The target is a transcriptional regulator from Gammaproteobacteria, or possibly one domain of it.

Target sequence: MIKKSKRQQVINLVRARPIVRPKDLTEQELSKDYLYILAKEGVIDRVGRGLYQWPGKDMGRHQSLVEIGKLVPKGVVALLSALNYHNITTQNPHQIWLAIDRKSWRPEIYYPPVRFVTMSSVTLHAGVEVHSLDGVSVNVFCLAKTVADCFKYRNKVGLDVALEALREGWAGHRFTMDELYRYADICRVRKVMQPYIESLV

Starting minibinder: NSEENAKIMEDVLDALDQALDAVEDKDDRKALSKFQKKVMKLADKGDISDAKKIRAQLEHMLEAMGGPEMAQILEQLREN

Predicted complex (target, then binder):
Amino acid sequence: MIKKSKRQQVINLVRARPIVRPKDLTEQELSKDYLYILAKEGVIDRVGRGLYQWPGKDMGRHQSLVEIGKLVPKGVVALLSALNYHNITTQNPHQIWLAIDRKSWRPEIYYPPVRFVTMSSVTLHAGVEVHSLDGVSVNVFCLAKTVADCFKYRNKVGLDVALEALREGWAGHRFTMDELYRYADICRVRKVMQPYIESLV
Amino acid sequence: NSEENAKIMEDVLDALDQALDAVEDKDDRKALSKFQKKVMKLADKGDISDAKKIRAQLEHMLEAMGGPEMAQILEQLREN
Repeated sequence: MIKKSKRQQVINLVRARPIVRPKDLTEQELSKDYLYILAKEGVIDRVGRGLYQWPGKDMGRHQSLVEIGKLVPKGVVALLSALNYHNITTQNPHQIWLAIDRKSWRPEIYYPPVRFVTMSSVTLHAGVEVHSLDGVSVNVFCLAKTVADCFKYRNKVGLDVALEALREGWAGHRFTMDELYRYADICRVRKVMQPYIESLV
Repeated sequence: NSEENAKIMEDVLDALDQALDAVEDKDDRKALSKFQKKVMKLADKGDISDAKKIRAQLEHMLEAMGGPEMAQILEQLREN
């Protein structure tokens, strides 16, 4: 058995968990001052008030989606977050893009970070997939609907993102032309999408 | 006619959603929010005969507010 310094025990704890708070150290009889010291030295990251994380460790898309499913059960994961969920290119957004009904109250969510997008009831309920993550239902738009949404919100996500998603999804056989046109019509982006869809063949 | 007007009203509501998300000026936000409530009431009642006039009013508001975000929303609205 190798004896480990208190400093190393804290490092090991931070590496082992998605997020660490001062109380996690006091529960292990470790000084919470190590979190401040290690963060100041750049060994670990401070990612919020009293929130510490191993450098480069994501909170975990999985855990963030589970929390969103609990907090906003009628919301649907959309746009950049849906693209990320479907493993189509693009960035890993630091906020979860979440679609809600135009008439719904927006819940106040401190963590995880959420970016709300408002949709009509018709478009909110089109192309919804229900995924079970840790026993929690999480709604995510299917890839074809997500591509149509990216064109609709191209002033926010960028036309380049929408085009990349269209081309990669098509090349990977992730949807059909019928699906693309159906969601393009529902989202009322058929005109803008038409020349790009035609260029795929 | 009635099908075309319904489409125009939905395009207007979609543009309003995007404009309200982007707007930073407090007075502009008030104007957009008030207009959105009016349009939603008309659409819910099926009172859509003035859809083209409503679209033109939104286009005018977006032009007056200016900026790259409103210009992009306006361009998108006109492409429909």

Every structure here, and every gain, loss or lack of change, is a computed estimate rather than a measurement.

We begin with Gln36→Asn and Gln76→Glu in the binder. Gln36, on helix 2, grazes the target's Arg102, while Gln76, on helix 4, hydrogen-bonds to the Lys152 backbone and rests against Arg154. By the model, this variant is less likely to bind. Glu76 forms a salt bridge with Arg154 but loses the backbone bond, Asn36 has no stable partner, and the binder's Gln18 and Gln72 let go of the target's Asn155. The lost hydrogen bonds may outweigh the new charge pairing. The starting design remains our baseline.

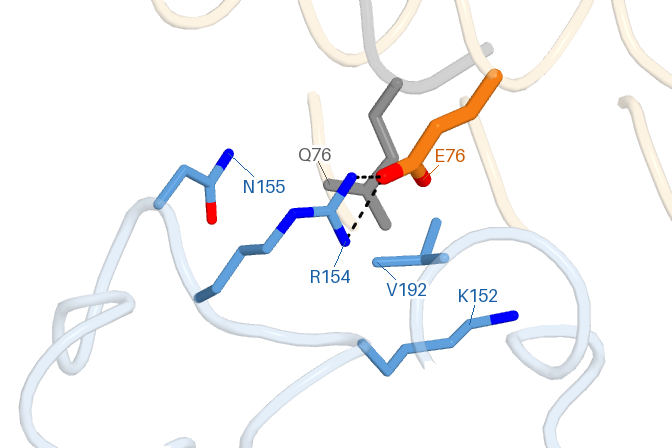
Gln76→Glu near the target's Lys152, Arg154 and Asn155, with the old side chain gray, the new one orange and target residues blue. Dashes in these pictures mark polar contacts in a single prediction; the discussion ignores those that don't recur across predictions.

Next is Leu13→Met, on helix 1, where leucine lies against the target's Arg102. The model finds this variant less likely to bind. Methionine touches the same arginine, so the contacts offer no explanation, though its more flexible chain may cost more to hold still.

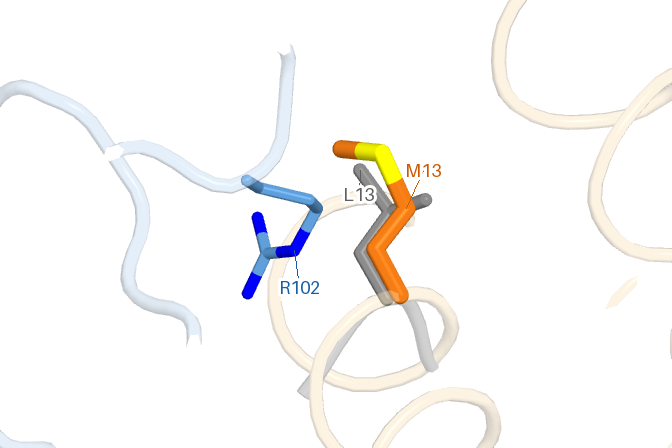
Leu13→Met beside the target's Arg102.

Glu10→Asp and Asp11→Pro change two helix 1 residues that meet the target's Arg188, Glu10 through packing and a backbone hydrogen bond, Asp11 through a salt bridge. The predicted likelihood of binding is about the same. Asp10 only brushes Arg188, Pro11 leans on it, and the binder's Asp21 gains a salt bridge to the target's Arg115. The original Arg188 bonds appear dispensable in this combination, but the baseline stays.

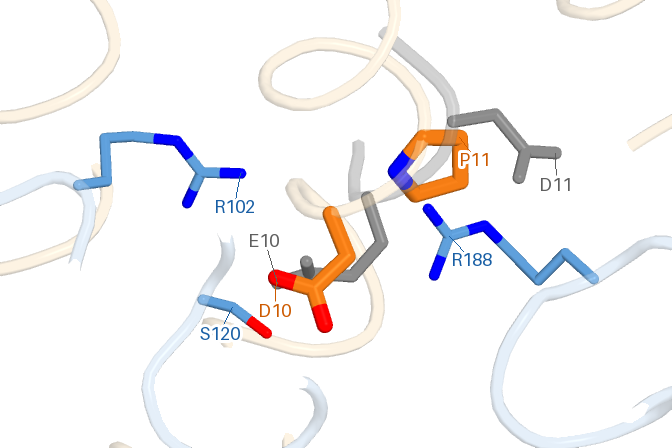
Glu10→Asp and Asp11→Pro near the target's Arg102 and Arg188.

Now take Leu13→Phe with Asp17→Gln. Both original residues touch the target's Arg102, and Asp17 also forms a salt bridge with it and sits against Thr118. This variant is far less likely to bind, by the model, which cannot place it reliably. Added bulk and a lost negative charge beside one arginine are both plausible causes.

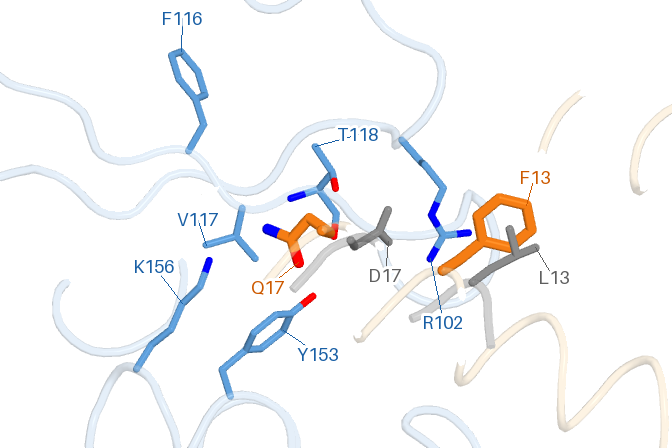
Leu13→Phe and Asp17→Gln near the target's Arg102 and Thr118.

Asp27→Asn and Asn80→Gln come together. Asp27, on helix 2, has no lasting target contact, and Asn80, at the binder's tail, skims the target's Arg188 and Lys191. The model rates the variant more likely to bind, and it becomes the baseline. The new residues touch little more than the old, but the target's Asn155 now hydrogen-bonds with the binder's Gln72 and Gln76 instead of Gln18. Helix 4 may be better seated, though we cannot credit either substitution alone.

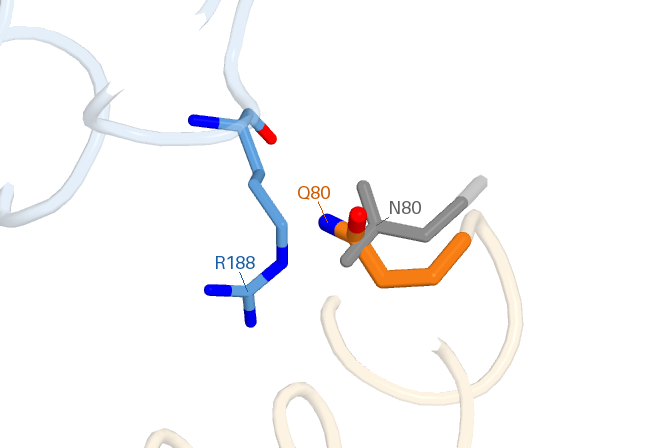
Asn80→Gln beside the target's Arg188.

In this baseline, Glu10 only brushes the target's Arg188, and we try Glu10→Val. Binding becomes far less likely, by the model, and no dependable pose emerges. So light a contact hardly explains that. Since aspartate was tolerated here alongside Pro11, negative charge may matter, or the branched valine may unsettle the helix.

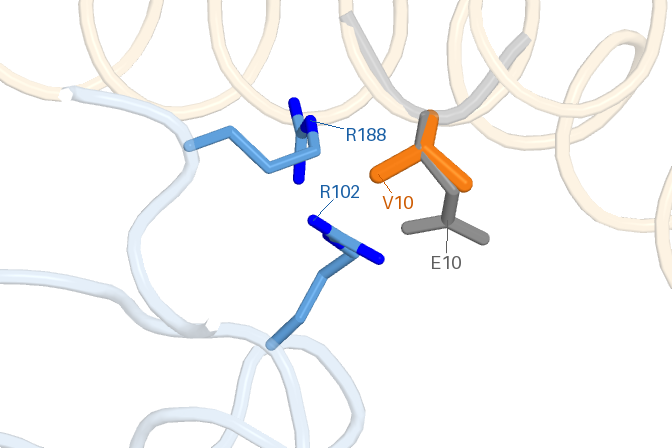
Glu10→Val, laid onto the baseline pose, near the target's Arg102 and Arg188.

Then come His60→Ser and Gln76→Ala. His60, on helix 3, has no regular partner on the target, whereas Gln76 now engages the Lys152 backbone, Arg154 and Asn155. The model makes this pair far less likely to bind. Ser60 stays out of contact, and Ala76 keeps only a faint touch on Arg154. The lost glutamine bonds are the natural suspect.

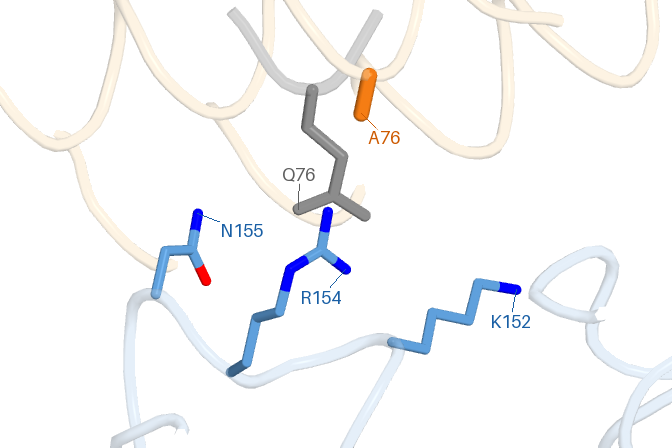
Gln76→Ala near the target's Lys152, Arg154 and Asn155.

What about Gln76→Ala alone, starting from those same contacts? It too is far less likely to bind, by the model. Alanine cannot make the side-chain hydrogen bonds, and the binder's Gln72 also loses its backbone bond with the target's Asn155. This substitution suffices for a large loss, suggesting that Gln76 anchors helix 4.

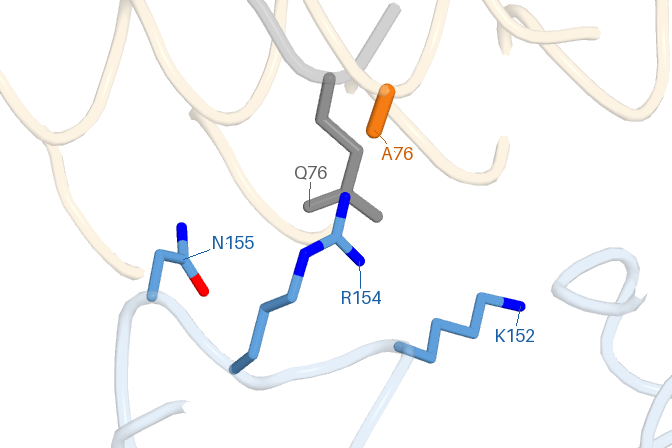
The single substitution Gln76→Ala beside the target's Lys152, Arg154 and Asn155.

Back on helix 1, Ala22→Glu replaces a residue that just reaches the target's Lys156. The model sees essentially no change in the likelihood of binding, so we keep alanine. Glu22 does form salt bridges with Arg115 and Lys156, but exposed charge pairs often gain little over contact with water.

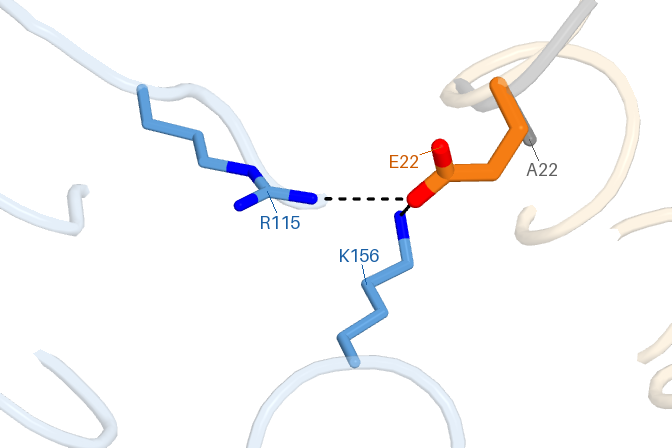
Ala22→Glu beside the target's Arg115 and Lys156.

Ala22→Lys with Gln76→Arg changes both that light Lys156 contact and the glutamine's bonds to the target's Lys152 and Asn155. The variant is far less likely to bind, by the model, and its position is uncertain. Both substitutions bring positive charge toward positive target residues, so repulsion may compound the loss of glutamine.

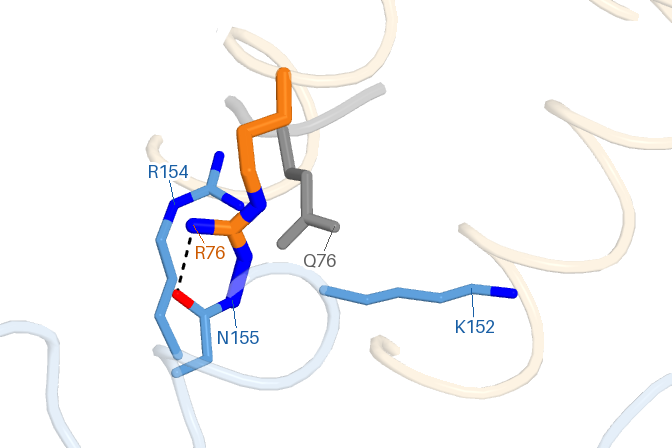
Gln76→Arg near the target's Lys152, Arg154 and Asn155.

Now consider Asp14→Asn and Met40→Gln. Asp14 forms salt bridges with the target's Arg102 and Lys152, and Met40, on helix 2, lies against Arg102 and Lys103. The model judges binding far less likely and finds no convincing arrangement. Asparagine gives up the charge, and glutamine is less suited to packing along those side chains' hydrocarbon stems. Either could be responsible.

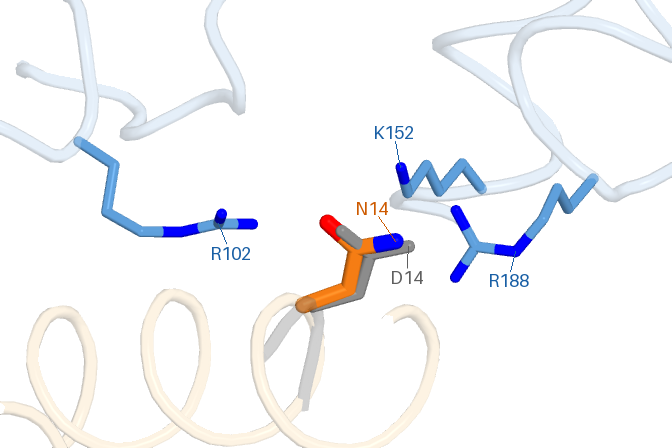
Asp14→Asn, laid onto the baseline pose, near the target's Arg102, Lys152 and Arg188.

We try Leu13→Phe by itself, with leucine now only grazing the target's Arg102. By the model, it is less likely to bind. The ring makes fuller contact with Arg102, yet, as with methionine, a larger side chain seems to fit less well. The loss is smaller than when Asp17→Gln accompanied it on the earlier baseline, hinting that Asp17 matters too.

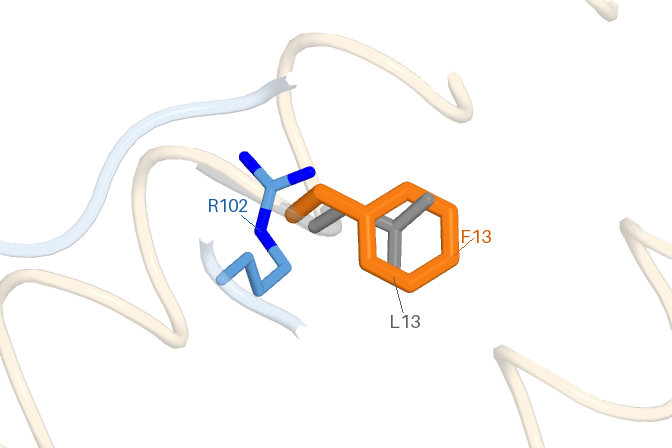
Leu13→Phe beside the target's Arg102.

Lys7→Gly alters a helix 1 residue with no persistent target contact. This variant is far more likely to bind, by the model, and becomes the baseline. Gly7 lightly touches the target's Arg188, and the binder's Asp21 pairs with Arg115, but that bridge has also appeared in variants that fared worse. The contacts explain little; perhaps removing lysine relieves repulsion or crowding near Arg188.

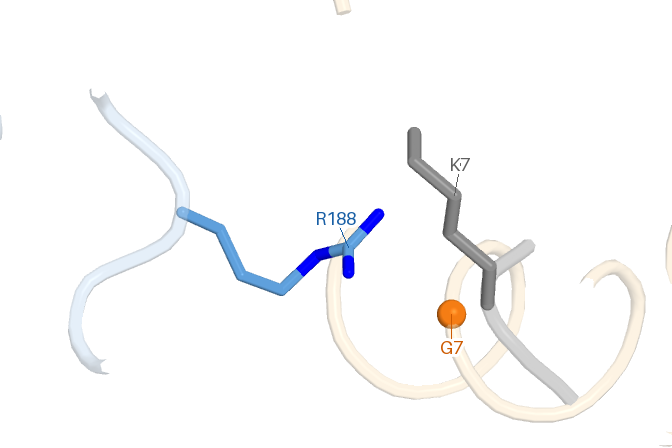
Lys7→Gly beside the target's Arg188.

Asp11→Leu and Leu13→Lys replace a salt bridge to the target's Arg188 and a glancing contact with Arg102. The model considers the variant far less likely to bind and settles on no reliable pose. Since proline was tolerated at position 11 alongside Asp10, the missing bridge may not be the main trouble. Lysine beside Arg102 is a plausible cause, though it is not tested alone.

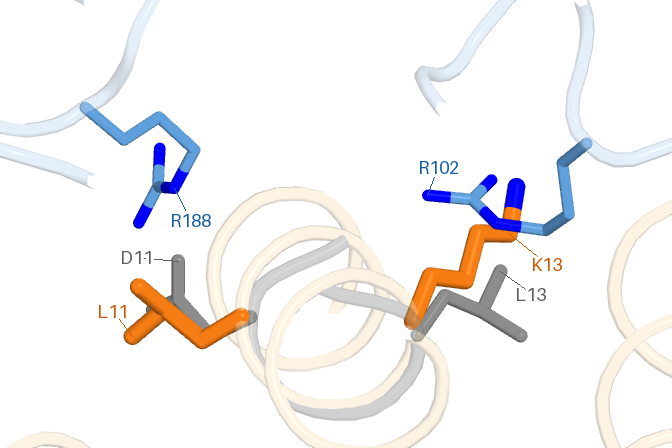
Asp11→Leu and Leu13→Lys, laid onto the baseline pose, near the target's Arg102 and Arg188.

We return to Gln76→Glu, now alone, with glutamine still engaging the target's Lys152 backbone, Arg154 and Asn155. The variant is less likely to bind, by the model. Glu76 keeps a hydrogen bond to Asn155 and gains a salt bridge to Arg154, but the Lys152 bond disappears, as does the backbone bond between the binder's Gln72 and Asn155. Glutamine's amide can donate a hydrogen bond to a backbone carbonyl and glutamate cannot, which probably explains the preference.

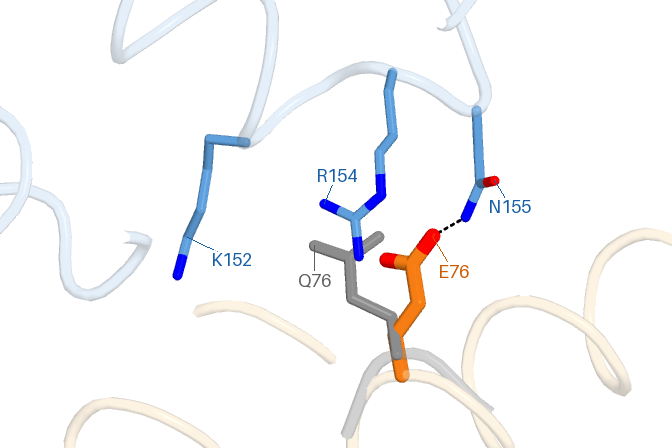
Gln76→Glu beside the target's Lys152, Arg154 and Asn155.

The best design therefore carries Lys7→Gly, Asp27→Asn and Asn80→Gln. By the model, it is far more likely to bind than the start, and its interface is predicted with confidence.

Final minibinder: NSEENAGIMEDVLDALDQALDAVEDKNDRKALSKFQKKVMKLADKGDISDAKKIRAQLEHMLEAMGGPEMAQILEQLREQ

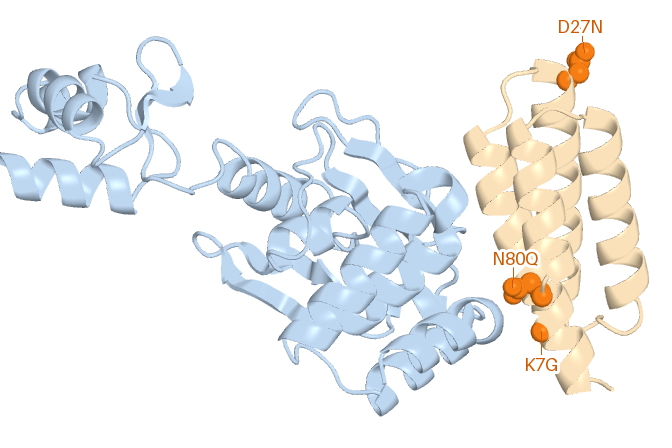
The final complex, with the target pale blue, the binder pale orange and side chains that differ from the start as orange spheres.

So what does this target want? The predictions favor an acidic helix 1 against its positive surface: the binder's Asp14 and Asp17 at Arg102, Asp14 also at Lys152, Asp21 at Arg115 and Lys156, and Glu10 and Asp11 at Arg188. The binder's Met40 and Asp44 meet the target's Lys103, and Glu79 meets Arg154, although none of these three is tested alone.

Around the target's Lys152 backbone and Asn155, the predictions favor neutral amides, above all the binder's Gln76, supported by Gln18 and Gln72. They also prefer leucine to larger side chains at binder position 13, and glycine to lysine at position 7. They argue against valine at 10, shortening or charging Gln76, and probably against positive charge facing the target. And an extra salt bridge, as Glu22 and Glu76 show, does not by itself make predicted binding more likely.